Designing a nanobody against a Holdemania phage holin

The target is a phage holin from Holdemania, with the sequence: MLEFISTHIMEFGWTCIVGILAMLYKTIQKNFKKVLADNQNMKFGVQAVLHDRLIQKCTYIIQRGHVTTDDLDELEELNKPYKALGGNGTVKTALEKVKQLPLK

The starting nanobody, numbered sequentially along its chain, is: QVQLQESGGGLVQAGDSLRLSCAASGRSLGYYAVGWFRQAPGKEREFVAGISLSGRRTHYADFVKGRFTISRDNVKNTVYLQMNSLKPEDTAVYYCAAMSWSGDYDTEDDYDYWGQGTQVTVSS

Backbone model:
Amino acid sequence: MLEFISTHIMEFGWTCIVGILAMLYKTIQKNFKKVLADNQNMKFGVQAVLHDRLIQKCTYIIQRGHVTTDDLDELEELNKPYKALGGNGTVKTALEKVKQLPLK
Amino acid sequence: QVQLQESGGGLVQAGDSLRLSCAASGRSLGYYAVGWFRQAPGKEREFVAGISLSGRRTHYADFVKGRFTISRDNVKNTVYLQMNSLKPEDTAVYYCAAMSWSGDYDTEDDYDYWGQGTQVTVSS
């Protein structure tokens, strides 16, 4: 009788511990997936802002008809993280046009 | 297309100073960021210093520790590396290089144009 009760209490206790660990694991997995999704959204958001800023700045410089070394430094500082985040060729084309302008 | 030529290398004693020059032709260096690299015998080429297109931003390797100064003069179309407090470990062939866009100053693959190098030898 006591051995049977003792054995079943230990099995029940172990099952509860496994169940708690399983719930904790699922909670950690869910939070980790959310962190990954938030990181991806931030990457795309930053990439979109950099794209817009780069195109605006290139368009202005092209309309002005000349480029300065300060302009080129500023474009380089924006384009470096943009490329690292997987930026596209539309910005590259605009930057090449800027480099064809007279340097003042 | 820009062509680069280094000058100012030579044999000096430890503690001496030396100024390297990187003269460009074919196009203005104002379109390029410029870096200095060095290669000691039997070693891989390593970054020394870099300077932005306007000259307002500079980058240095950790081993420089304030001993070297990079500068540029776009009127003379030249970049300089002032090397002070030279050590025998600084003995190497020094190269200047130019990159068009959006690279890391310390990554040699990002540089499109290279000079032929100038030898710097520092004796103890």

All structures and outcomes here are computed predictions, untested by experiment.

What happens with L to I at position 53, in the binder's CDR2?

Prediction: The edit comes out ahead of the starting design. Like leucine, isoleucine rests against target L72 and hydrogen bonds through its backbone to target D73, but it also reaches target T69, which may mean a closer fit. Elsewhere, binder S102 gains hydrogen bonding to target E76, while binder Y31 loses its backbone bond to target K99. This design becomes the template for further edits.

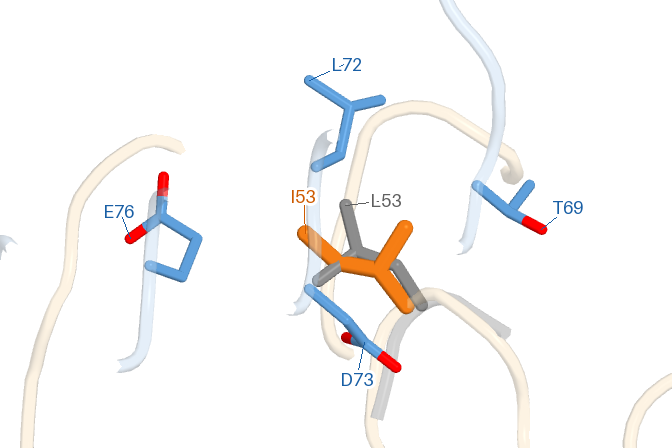
L to I at position 53, with the old side chain gray, the new one orange, and target T69, L72, D73 and E76 blue. Only one of the repeated predictions is pictured each time, with dashes for its possible hydrogen bonds; the text counts only contacts that most of the models share.

Does R to K at position 56, also in CDR2, make a difference?

Prediction: The result is about level, so the template stays. Either side chain forms a salt bridge with target D70.

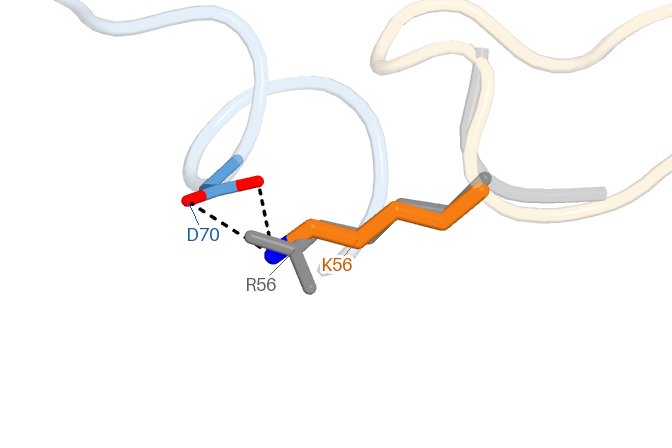
R to K at position 56, beside target D70.

How does I to P at position 53 fare?

Prediction: The calculation favors it, and P53 enters the template. Proline still touches target L72 but gives up T69 and, lacking a backbone NH, the bond to D73. Binder Y105 takes over from S102 in hydrogen bonding to target E76. The local losses do not explain the gain, though proline may steady the loop.

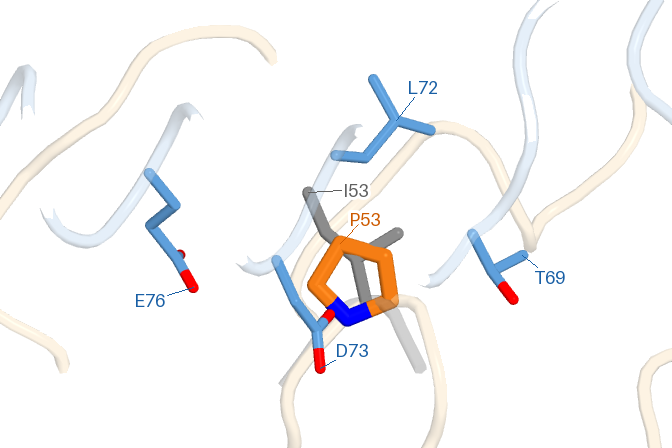
I to P at position 53, with target T69, L72, D73 and E76.

What about S to E at position 28, in CDR1?

Prediction: Little changes, and the template keeps serine. Glutamate lies against target L103, which serine only grazes, but the added contact brings no clear benefit.

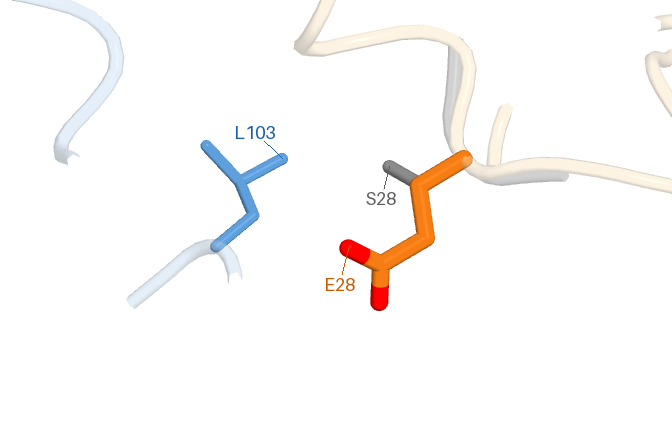
S to E at position 28, beside target L103.

What follows from Y to H at position 31, in the same loop?

Prediction: This step comes out behind. Histidine preserves contact with target K99 and L103 and the hydrogen bond to the L101 backbone. Although its own backbone gains a bond to K99, the bond to the L103 backbone disappears, perhaps because the shorter ring cannot reach where tyrosine's hydroxyl does.

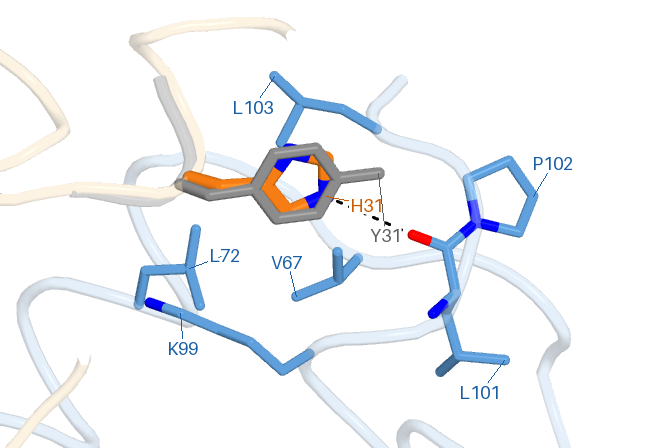
Y to H at position 31, with target K99, L101, P102 and L103.

How does the design respond to S to D at position 54, in CDR2?

Prediction: The edit is strongly disfavored. Serine's hydroxyl hydrogen bonds to target D73. Aspartate retains only the backbone bond and puts a negative charge close to target D70 and D73, so repulsion is the likely cause.

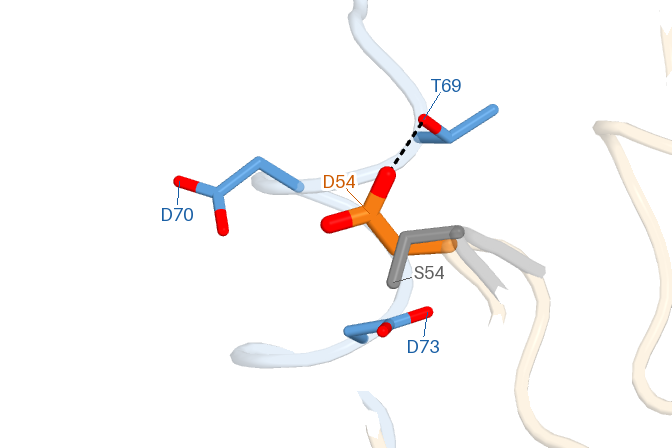
S to D at position 54, with target T69, D70 and D73.

In CDR3, what does S to Q at position 100 do?

Prediction: It roughly ties with the template and is set aside. Both residues bond to target K99 through their backbone, which may be why the side chain matters little.

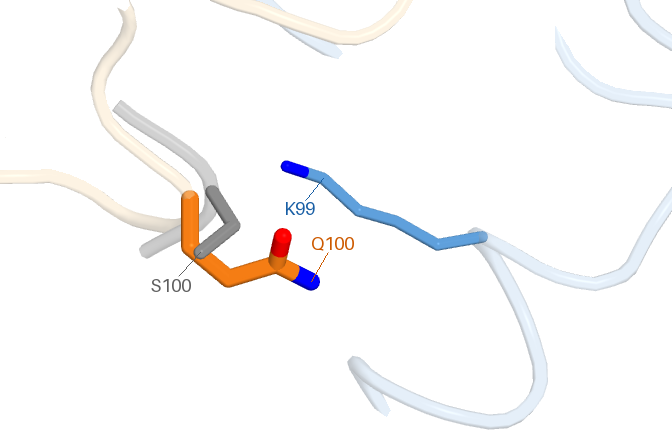
S to Q at position 100, beside target K99.

Where does S to N at position 52, in CDR2, leave the design?

Prediction: It falls behind the template. Asparagine hydrogen bonds to target D73 as serine does, but binder R57 loses a salt bridge to that aspartate, and binder Y105 no longer lies against target E76. The larger side chain may disturb its neighbors.

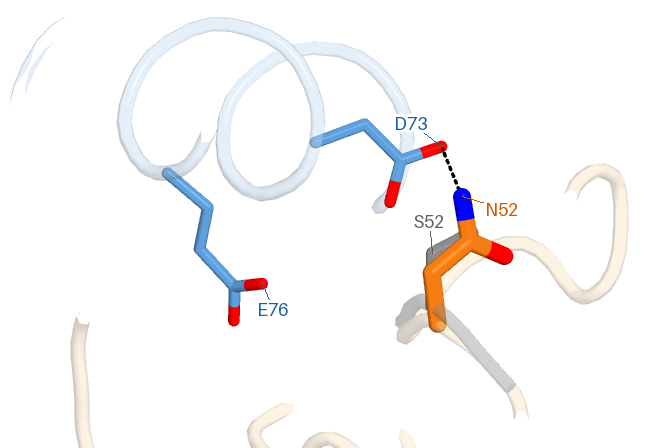
S to N at position 52, with target D73 and E76.

What if R to K at position 56 comes together with S to F at position 102, in CDR3?

Prediction: The pair comes out about even, and neither edit is kept. The salt bridge to target D70 survives. Phenylalanine stays against target N79 and trades hydrogen bonds to N79 and K83 for nonpolar contact with L95, while binder D104 loses its salt bridge to target K80. Gains and losses may cancel.

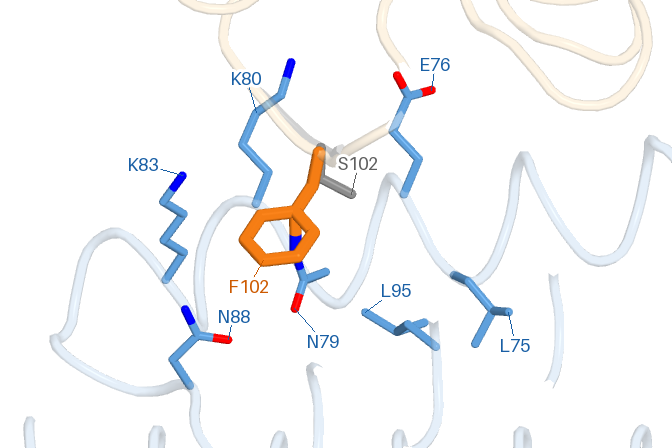
S to F at position 102, with target N79, K80, K83 and L95.

How does Y to R at position 31 compare with the template?

Prediction: The calculation disfavors it, so tyrosine stays. Arginine bonds to the target backbone at K99 and L101 and still touches L103. Like histidine, however, it lacks tyrosine's hydrogen bond to the L103 backbone, which suggests that this bond matters.

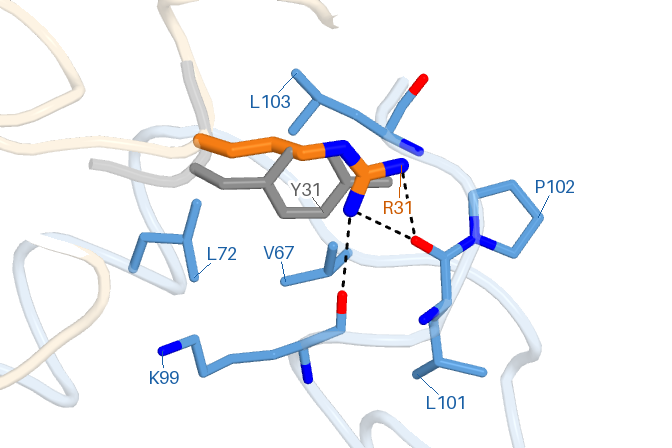
Y to R at position 31, with target K99, L101, P102 and L103.

What comes of R to T at position 27, in CDR1, along with S to H at position 52?

Prediction: This step lands far behind. Before the edits, binder R27 bonds to the backbone of target K99, and binder S52 to target D73. Afterward the nanobody cannot be placed reliably, so there are no new contacts to interpret. Crowding at position 52 would fit the asparagine result, but either edit could be responsible.

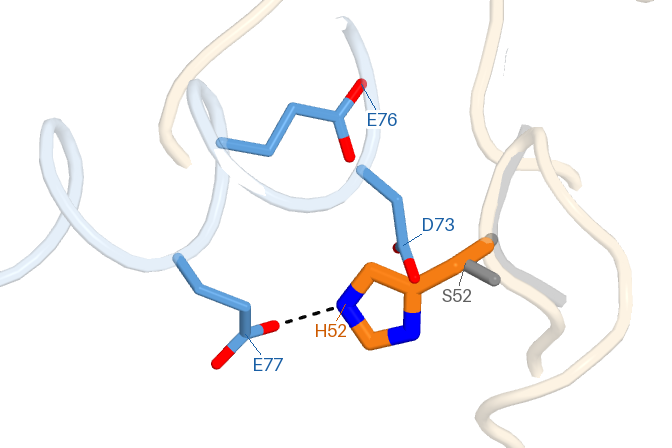
S to H at position 52, with target D73, E76 and E77.

And M to Q at position 99 with S to Y at position 102, both in CDR3?

Prediction: The calculation shows no real preference, and the template stands. Binder residue 99 only brushes target K99 in either form. Tyrosine leans against target E76 and K99 and bonds through its backbone to N79, replacing serine's contacts with N79 and K83.

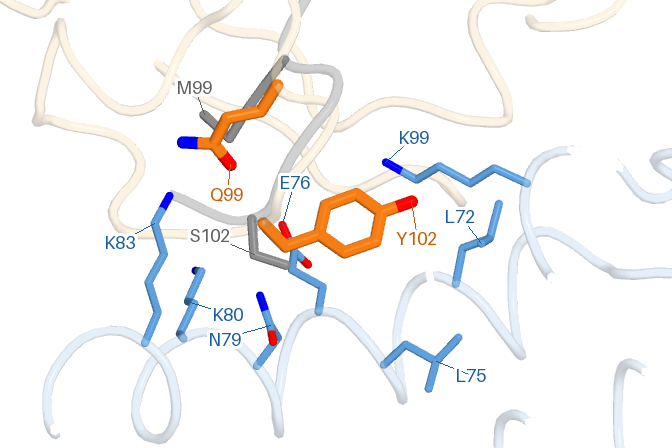
S to Y at position 102 and M to Q at position 99, with target E76, N79, K83 and K99.

What is the effect of A to S at position 33, in CDR1?

Prediction: The outcome is essentially unchanged, so alanine remains. The new hydroxyl hydrogen bonds to target E76, which alanine hardly reaches, but binder Y105 loses its hold on that glutamate. One partner seems simply to replace another.

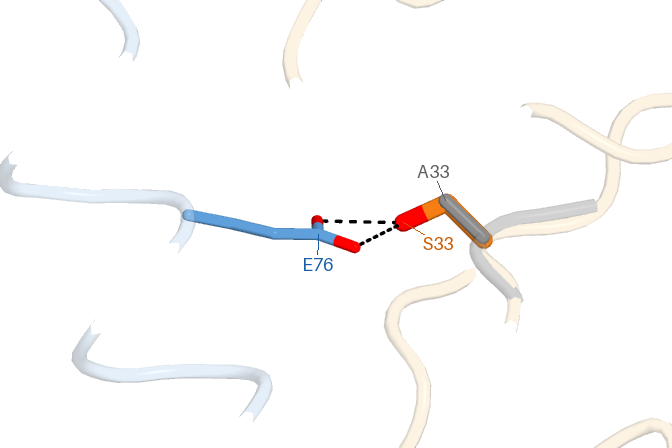
A to S at position 33, beside target E76.

Does R to Y at position 56 shift the result?

Prediction: It stays about level, and the edit is not adopted. Tyrosine gives up the salt bridge to target D70 and only skims D73, so that bridge appears dispensable.

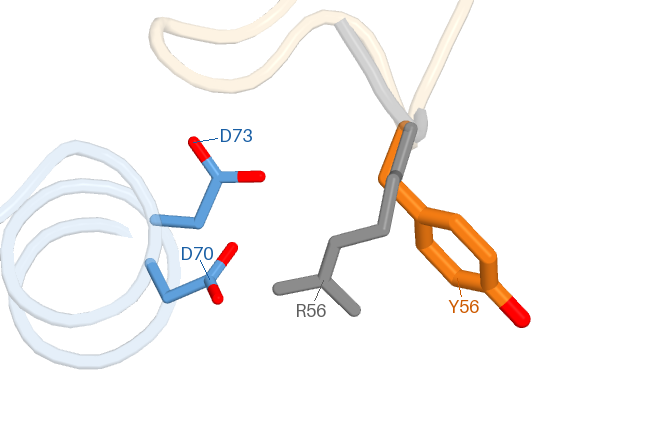
R to Y at position 56, with target D70 and D73.

What happens when P to F at position 53 joins S to F at position 102?

Prediction: The pair comes out ahead, and both edits enter the template. Where proline touches target L72, F53 spreads across T69, L72, D73 and E76 and restores the backbone bond to D73. Binder F102 exchanges serine's hydrogen bonds for contact with target L75, E76 and L95. Broader coverage of the helical surface may outweigh the salt bridges lost between binder R57 and target D73 and between binder D104 and target K80. F102 was earlier part of a neutral pair, but neither phenylalanine is tested alone, so the credit goes to the combination.

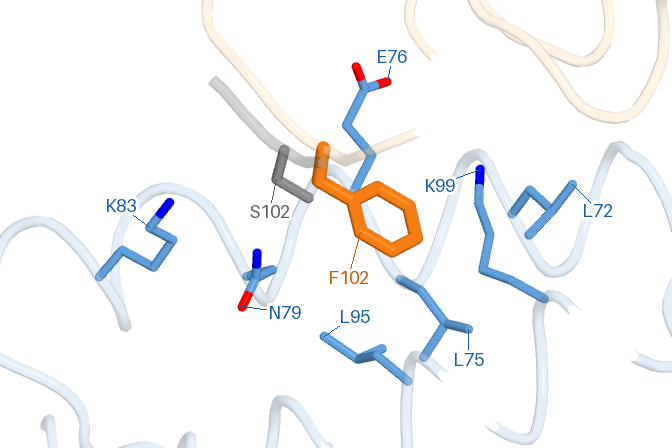
S to F at position 102, with target L75, E76, N79 and L95.

How does G to T at position 30, in CDR1, turn out?

Prediction: It is disfavored, and glycine stays. Both residues have only glancing contact with target T69, L72 and L103. However, binder Y31 loses its bond to the target L101 backbone, and binder F53 no longer presses against target D73. Glycine may permit a loop shape that branched threonine resists.

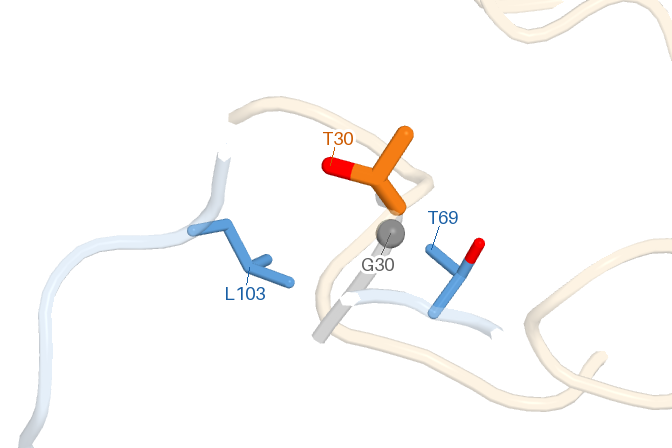
G to T at position 30, with target T69 and L103.

What does W to N at position 101, in CDR3, bring?

Prediction: The two designs are about even, and the template keeps tryptophan. Its ring covers target L95, E96 and K99, whereas asparagine scarcely meets K99. Binder F102 gains contact with target N79, but the contacts do not clearly explain why losing the ring costs so little.

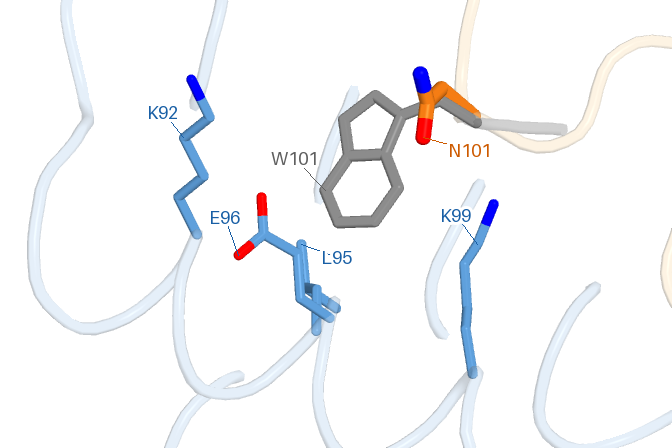
W to N at position 101, with target K92, L95, E96 and K99.

What about S to K at position 52?

Prediction: The design comes out far behind. Lysine abandons serine's hydrogen bond to target D73 for a salt bridge with target E76, and binder R57 and Y105 both lose their contacts with that glutamate. Binder D104 regains its bridge to target K80, evidently without making up the difference. As with asparagine, a larger residue here seems to unsettle its neighbors.

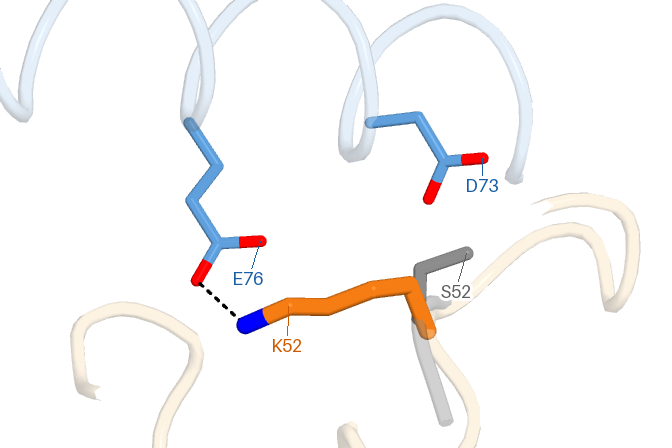
S to K at position 52, with target D73 and E76.

The best design overall carries L to F at position 53 and S to F at position 102. It comes out far ahead of the start in the prediction, with moderate confidence in its modelled interface.

Its sequence is: QVQLQESGGGLVQAGDSLRLSCAASGRSLGYYAVGWFRQAPGKEREFVAGISFSGRRTHYADFVKGRFTISRDNVKNTVYLQMNSLKPEDTAVYYCAAMSWFGDYDTEDDYDYWGQGTQVTVSS

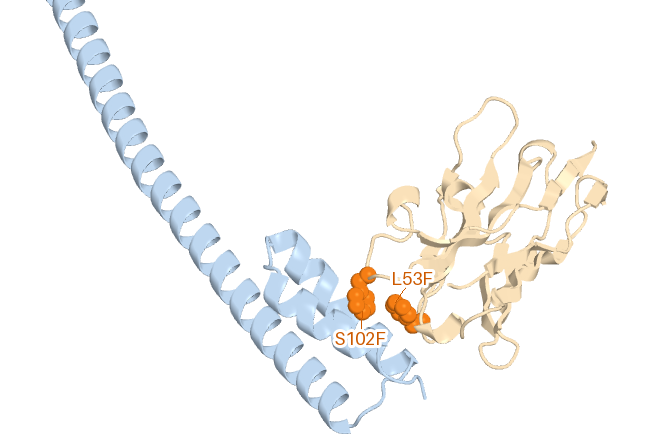
The whole final complex, with the target pale blue, the binder pale orange, and the changed side chains F53 and F102 as orange spheres.

Against this target, the predictions favor a CDR2 that complements the acidic helical face formed by D70, D73, E76 and E77. Small serines at binder positions 52 and 54 hydrogen bond to target D73, while binder R57 pairs with target E76 and E77, joined at E76 by Y105 from CDR3. Nonpolar side chains suit position 53, and the favored combination is phenylalanine at both 53 and 102, covering target L72, L75 and L95. In CDR1, the preference is for tyrosine at 31, reaching the target backbone at L101 and L103, with glycine beside it at 30.

Binder positions 28, 33, 56, 99, 100 and 101 tolerate the replacements tried. The predictions argue against a negative charge at 54, a larger side chain at 52, threonine at 30, and histidine or arginine at 31. They also give little reason to add a hydrogen bond or salt bridge that takes its target partner away from another binder residue.